A binder to calmodulin-like protein 7, from the scallop family Pectinidae, faces a mixed chemical problem. The site combines aliphatic and aromatic side chains, which are favorable to bury, with charged residues and loop backbone, which are costly to take out of water unless they find polar partners.

The target sequence is: MANTNILTADDLKRIKTTFREIDGNGDGRLTKHELKRACKTMGVRVKREHMTSMLSSMEKCEKEYLTFREFDAFMRDVLEAQIVEDRYLKDVFASMDENGDGHATHDEIAKALGISLDVALEMIGDADKNGDGKLNFKEFTELYRRQND

The starting binder, a 72-residue minibinder, is: SLYDKFYMALRFIIGYFMGEEMFEEIEKDVKEFRKQGLSDKEIAKELIKKYKKQGKSKVVELLKDIADNLFN

Computed backbone of the complex, before any changes:
């Protein structure tokens, strides 16, 4: 009854469509490499722990390939985690945007995250290419997801 | 909630300055220490101790800044 209350029908359809596109030979199986490519195609950000757990499970069972059922279960877990994260980020940003104008200042971000103002200024400076000293929600989420390599 | 101030500070600071791989390592440690019943202040001390032994001075600097801002 509630097994898809987080995921939409479109999400489930995307999983099926992506599997078919990546399964180029049509044998109903994805390699480990194809799994990684499928994640990029869907535009999802898979935590390394999730990817490592899946790959380790395949090794334990001596599997070179994922079936659709295994891919579907994995992608549901990934998408659900991403939805929970997106909801949390939305709530955090709403708490920062105290005047409701769709922007958060350096001070508001530092206060909400419990970080020093100096650190907040450095992080926002890289993300705020217009130099207006504020981030909208899109810029905030891009900052959250941005990594130094 | 799952995403409290300590977690978010680690995610933003460690993730931004040290990258996703380092954050994931620290996240795993935090989850384990919380299962052991340590407070977030105690966890910060354990993380600083661990990464100081590894000579990861930038990580230690960031963890100290996070701890000072949140707990002092």

Every structure and binding outcome described here is a computed prediction, and none has been measured.

At the start, the binder's first helix lays M8, F12, I13 and Y16 across a hydrophobic surface formed by target Y88, L113, I115, M123, F140, L143 and Y144. Its second helix brings acidic residues toward target R48, and its fourth touches the target loop around G114. Each trial is compared with the working design, the best so far, which is initially this starting binder.

The first trial, Y16→P + E20→Y + E24→K, reduces predicted binding and leaves no reliable pose. Binder Y16 had rested on target M123 and R146, and E20 on target Q147. Proline removes the ring and a backbone hydrogen-bond donor, so it may disturb the first helix, though the other replacements could contribute.

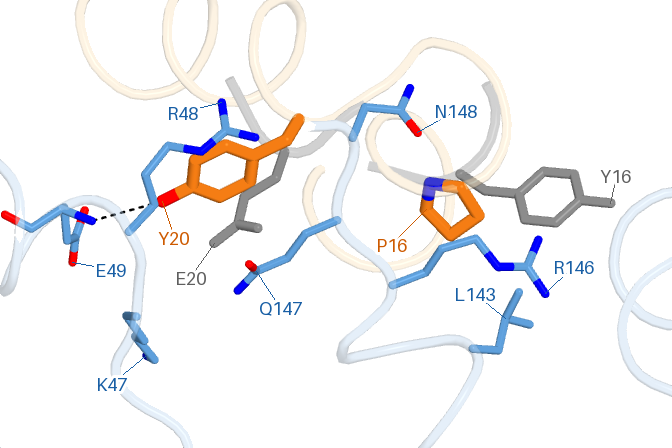
E20→Y and Y16→P near target R48, L143, R146 and Q147, with old side chains gray, new ones orange and target residues blue. Here and below, any dashes link polar atoms that lie close in one sampled model; a bond that most other predictions lack is treated as absent in the text.

M8→I + R11→H + F17→S also gives a poorer predicted binder, whose placement is uncertain. Binder M8 had reached target Y88, L113 and Y144, while R11 lay against Y144 and F17 against E122. All three replacements shorten the side chain, plausibly thinning the helix's contact face.

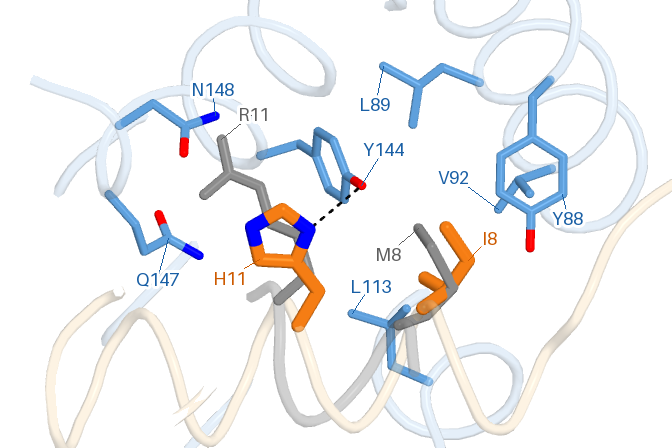
M8→I and R11→H beside target Y88, V92, L113 and Y144.

With Y3→R + R11→F, the design comes out behind in the prediction. Binder Y3 had leaned on target Y88, and R11 on target Y144. Exchanging ring for charge at one position and charge for ring at the other yields no trustworthy complex, so the cause stays open.

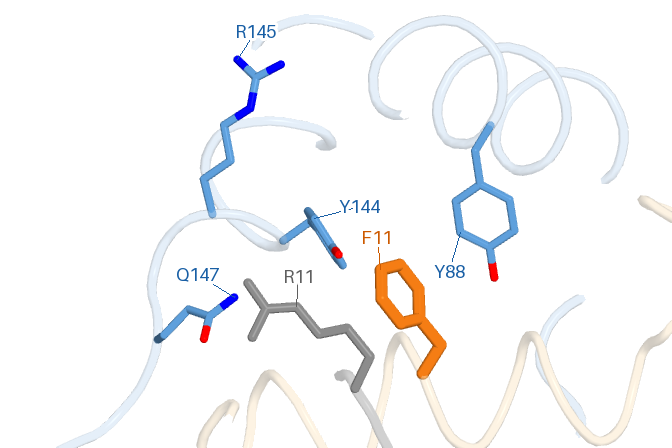
R11→F beside target Y88, Y144, R145 and Q147.

Predicted binding is reduced by F12→L + Y16→L + E24→H, again without a dependable pose. Binder F12 had been seated among target L113, M123, F140, L143 and Y144, with Y16 next to it on M123. Leucines remain hydrophobic but may fill this space less well than rings.

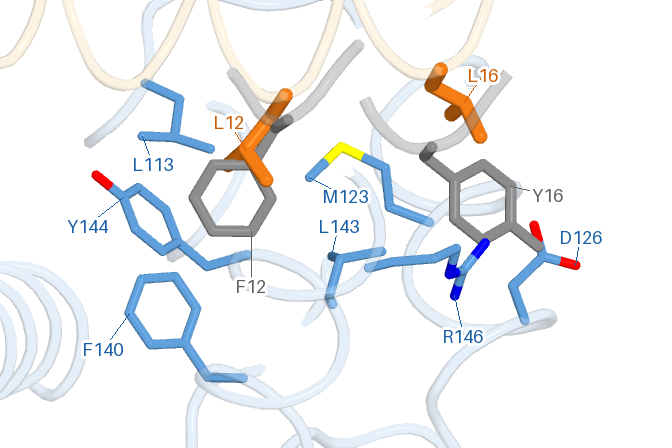
F12→L and Y16→L among target L113, M123, F140, L143 and Y144.

R11→V + I13→V leaves predicted binding essentially unchanged and is not adopted. Binder V11 still touches target Y144, while V13 keeps target I115 and trades M123 for V119. In this background, smaller hydrophobic side chains appear adequate at both positions.

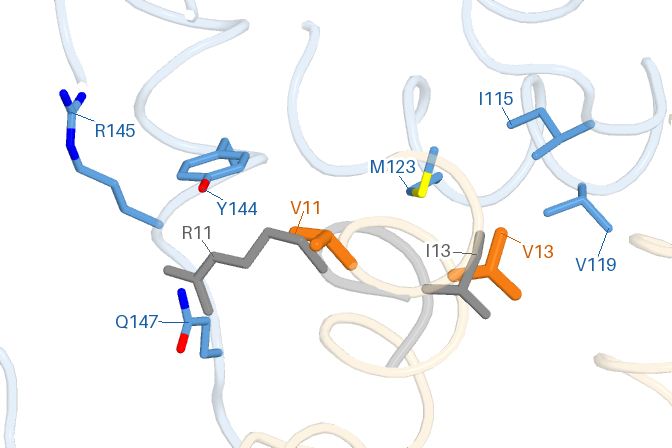
I13→V and R11→V near target I115, V119, M123 and Y144.

D4→E + K5→D + E21→L makes a poorer predicted binder that cannot be placed with confidence. Binder D4 and K5 had only grazed the target, whereas E21 formed a salt bridge with target R48. Leucine cannot make that pairing, which is one possible cost.

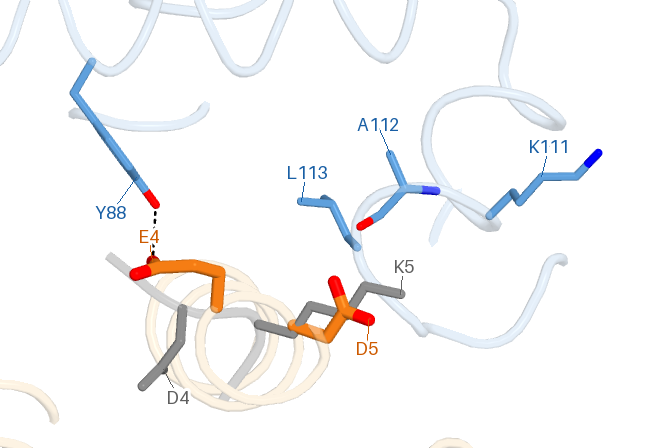
K5→D and D4→E near target Y88, K111, A112 and L113.

The trial of Y7→F + F12→Y + M18→K falls far behind in the prediction, with no reliable pose. Binder Y7 and M18 had no stable contact with the target, so suspicion falls on position 12, where a hydroxyl would enter largely nonpolar surroundings. That replacement is not tested alone.

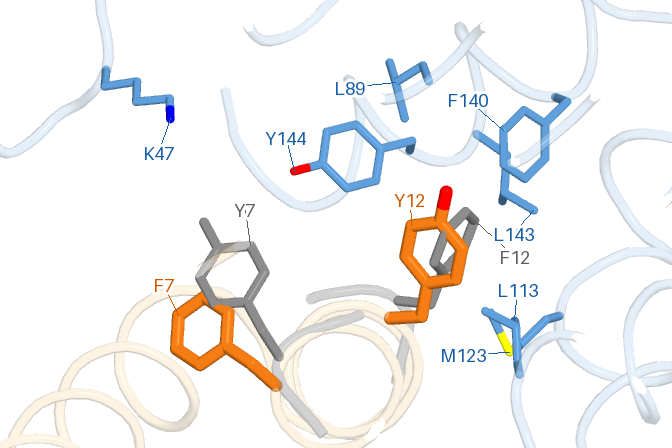
F12→Y and Y7→F with target L113, M123, F140, L143 and Y144.

L2→Q + G15→N + L70→Q greatly improves predicted binding and becomes the working design. Binder G15 had merely skirted the target; N15 hydrogen-bonds to the backbone of target R146. Binder Q70 keeps the leucine's contact with target G114 and adds a hydrogen bond to the backbone of L113, while Q2 only brushes target Y88. Elsewhere, binder D65 gains a bond to the backbone of target S116, and N69 loses its bond to G114. Amides suit exposed backbone because they can both donate and accept hydrogen bonds, a likely reason for the gain, although the credit cannot be divided.

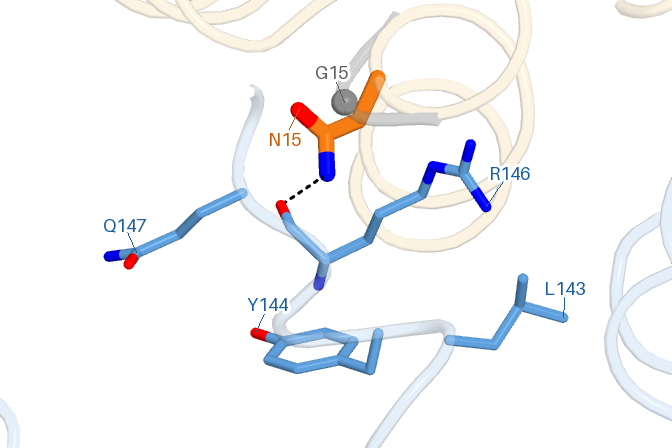
G15→N beside target L143, Y144, R146 and Q147.

Against this new working design, D4→M + I13→Y + F17→V is a much poorer predicted binder, of uncertain placement. Binder I13 had fitted against target I115 and V119, and F17 against V119 and E122; the backbone of D4 had bonded to target Y88. Tyrosine may crowd a space that accommodated valine at 13, while valine at 17 covers less than the ring did.

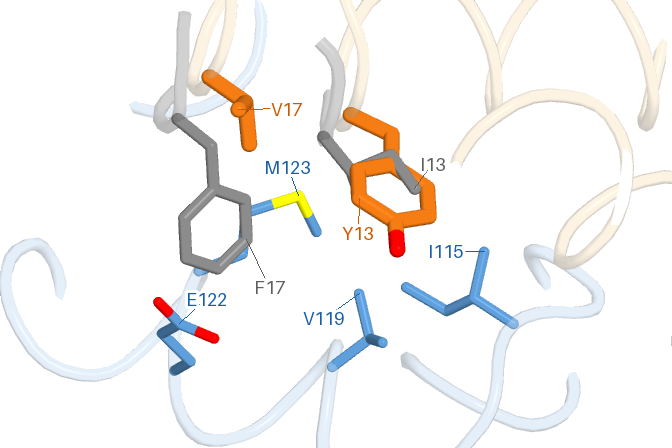
I13→Y and F17→V near target I115, V119, E122 and M123.

Q2→E + D65→L sharply reduces predicted binding. Binder position 2 loses only a glancing contact, but D65 had hydrogen-bonded to both the backbone and side chain of target S116. Leucine can do neither and hardly reaches the loop. Binder Q70 also slips off target G114, suggesting that this whole edge loosens.

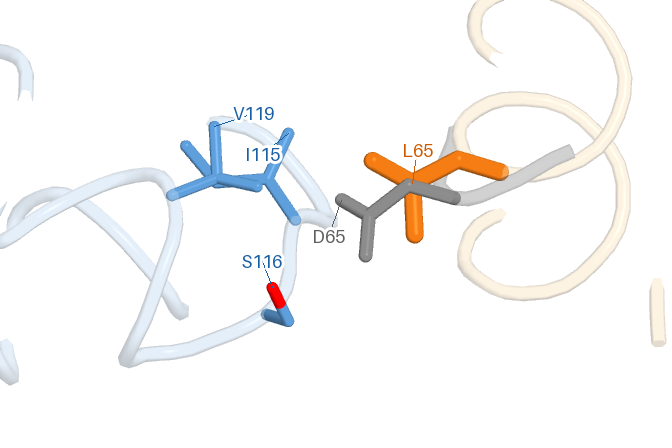
D65→L beside target I115, S116 and V119.

K5→F + M8→L comes out ahead in the prediction and is carried forward as the working design. Binder K5 had touched target L113, and F5 covers A112 as well. Binder L8 retains the methionine's contacts with target Y88 and Y144 and adds V92, while binder A9 settles against L113. The pair probably buries this nonpolar patch more fully, with no lysine charge to accommodate.

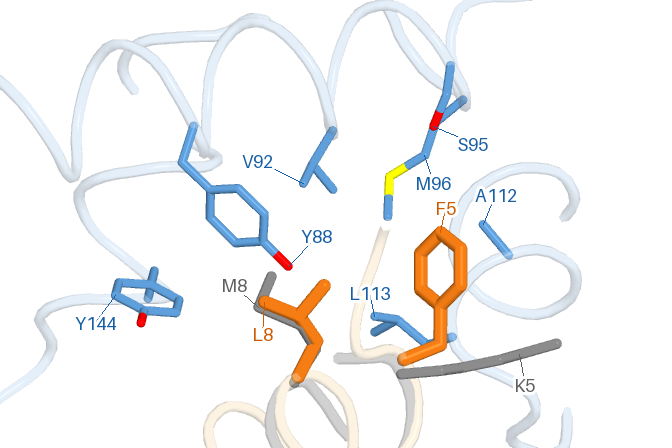
M8→L and K5→F among target Y88, V92, A112, L113 and Y144.

Predicted binding is greatly reduced with R11→N + E27→Q. Binder R11 had hydrogen-bonded to the backbone of target Y144; N11 still touches and bonds to that tyrosine, but no longer through its backbone. Binder Q27 removes a like-charge approach to target E49, and binder A9 leaves target L113. Since valine was tolerated at 11 earlier, these contacts do not fully explain the drop.

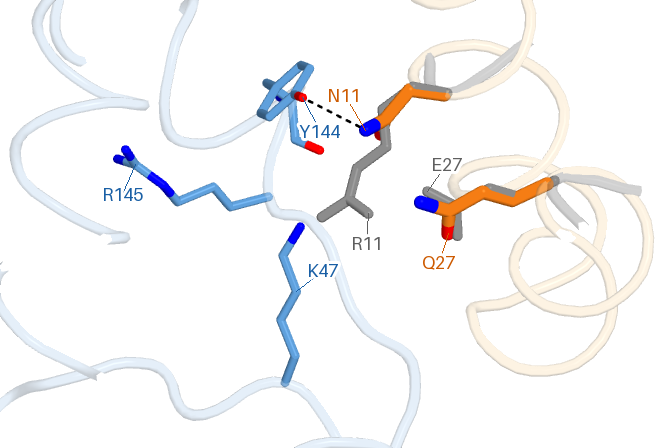
R11→N and E27→Q near target K47, Y144 and R145.

Y3→H + F5→Y + E24→L yields a poorer predicted binder. Binder H3 retains the tyrosine's contacts with target Y88, D91 and V92, and Y5 keeps A112 and L113 while adding a hydrogen bond to target S95. However, L24 gives up the glutamate's salt bridge with target R48, and binder E20 also disengages from that arginine, which may outweigh the new bond.

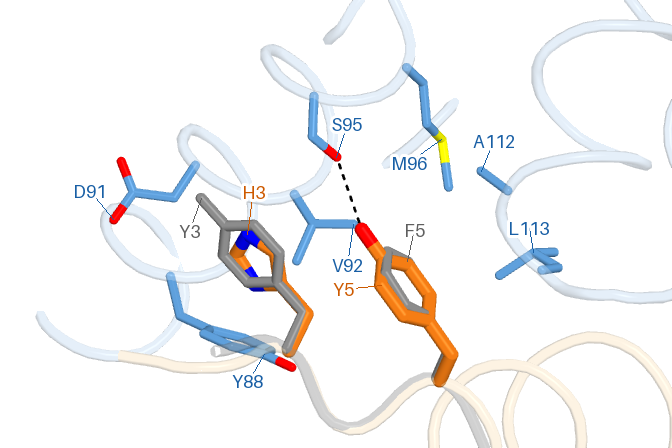
Y3→H and F5→Y beside target Y88, D91, V92, S95 and L113.

D4→Y + F5→I also lands behind the working design in the prediction. Binder Y4 loses the backbone hydrogen bond that D4 made to target Y88, and I5 only skims target A112 and L113, which the phenylalanine covered. Binder Y3 lifts off target D91 and V92, so the amino-terminal end seems less well seated.

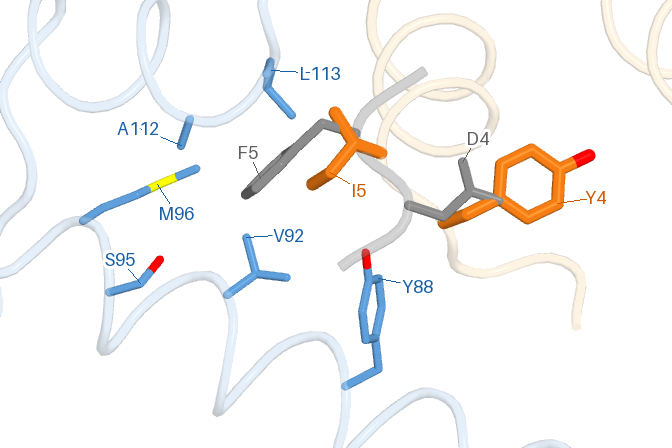
F5→I and D4→Y near target Y88, V92, A112 and L113.

With M18→I + I66→V, predicted binding is about the same, and the working design stays. Binder M18 had only grazed target N148, and I18 makes no lasting contact; V66, like I66, brushes target G114 and I115. Conservative replacements at such marginal positions appear to matter little.

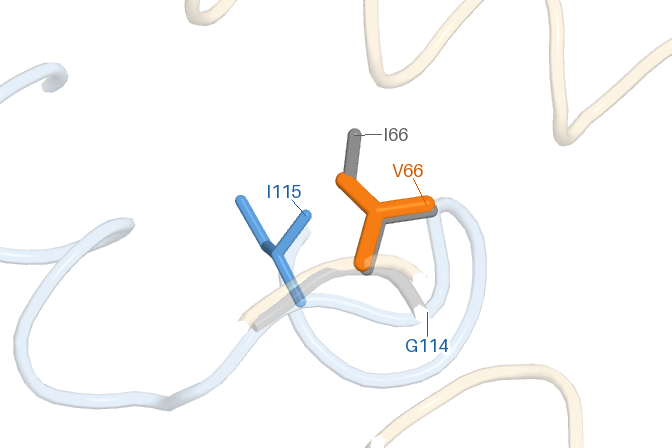
I66→V beside target G114 and I115.

F17→I + E20→R + K28→S makes a far poorer predicted binder. Binder I17 keeps target E122 but loses V119, and position 28 remains clear of the target. Binder E20 had lain along target R48 and bonded to its backbone; R20 instead brings a positive charge near it. Repulsion and lost packing plausibly outweigh the new hydrogen bond from R20 to target Q147.

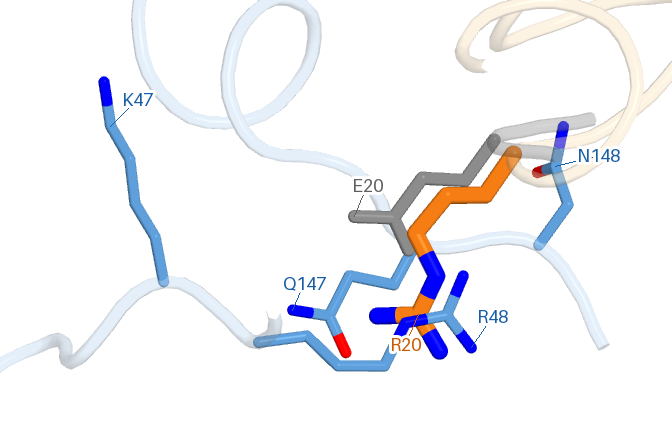
E20→R near target K47, R48, Q147 and N148.

L8→F + F12→L comes out far behind in the prediction. Binder F8 reaches further than the leucine, adding target L89, L113 and F140, while L12 loses the phenylalanine's contact with F140 and binder A9 parts from L113. Touching more residues need not mean fitting better: the ring seems better placed at 12, consistent with the earlier trials that altered it.

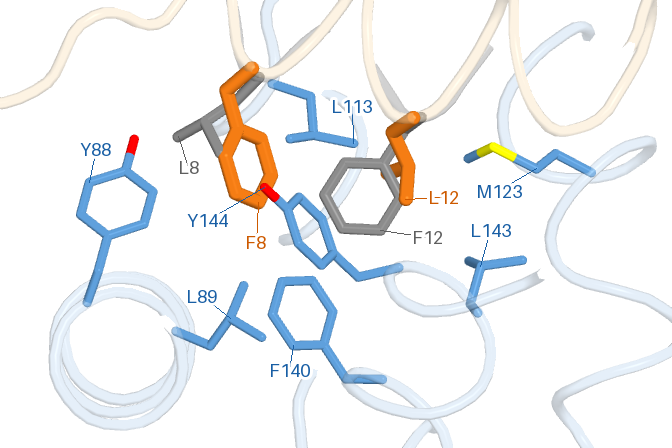
L8→F and F12→L among target Y88, L89, L113, F140 and Y144.

Y3→K + Y7→W + E21→D reduces predicted binding. Binder K3 forms a salt bridge with target D91 but abandons Y88, and D21 turns a packing contact with target R48 into a salt bridge. Binder W7 presses on target Y144, which Y7 only brushed, and binder L8 loses that contact. Solvent-exposed ion pairs may be poor compensation for disturbed hydrophobic packing.

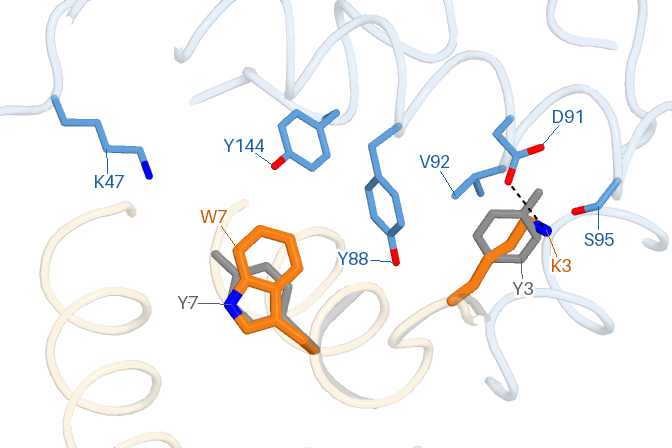
Y3→K and Y7→W near target Y88, D91, V92 and Y144.

For Y16→E + G19→P + D65→S, predicted binding is much reduced. Binder E16 pairs with target R146 and bonds through its backbone to N148, but gives up the tyrosine's cover of M123 and L143. Binder P19, like the glycine, only skims the target's tail, and S65 loses the aspartate's hydrogen bonds to target S116. Either loss could account for the decline.

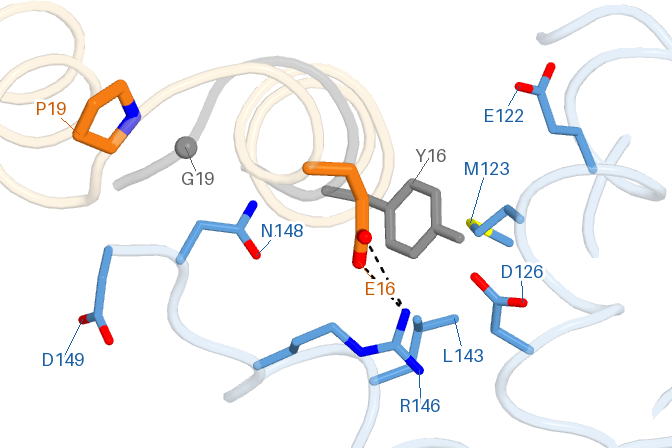
Y16→E and G19→P near target M123, L143, R146 and N148.

The best design overall carries L2→Q + K5→F + M8→L + G15→N + L70→Q. It is a far better predicted binder than the starting design, and its interface is modelled with confidence.

Its sequence is: SQYDFFYLALRFIINYFMGEEMFEEIEKDVKEFRKQGLSDKEIAKELIKKYKKQGKSKVVELLKDIADNQFN

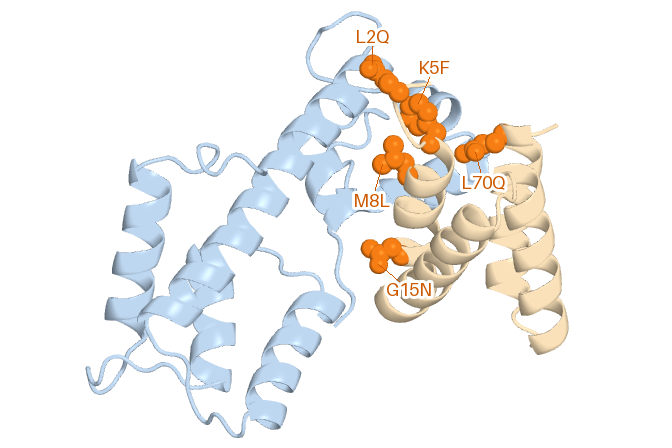
The whole final complex, with the target pale blue, the binder pale orange and side chains that differ from the start as orange spheres.

Because the replacements came in groups, the preference at any one position is an inference. The predictions favor a continuous hydrophobic face on the binder: Y3, F5 and L8 over target Y88, V92, A112 and L113; F12 between target L113, M123, F140, L143 and Y144; a modest aliphatic residue at 13 against target I115; and the rings of Y16 and F17 over target M123 and V119. Around that face they favor polar partners for the target's backbone, with binder N15 at R146, Q70 at L113 and D65 at S116, and glutamates at binder positions 20, 21 and 24 facing target R48.

The predictions disfavor designs that replace F12, Y16 or F17, put a ring at 8 or 13, remove the aspartate at 65, or bring positive charge toward target R48. New salt bridges do not rescue designs that surrender hydrophobic packing. What this target appears to want is a closely fitted nonpolar center, bordered by side chains that satisfy its exposed backbone.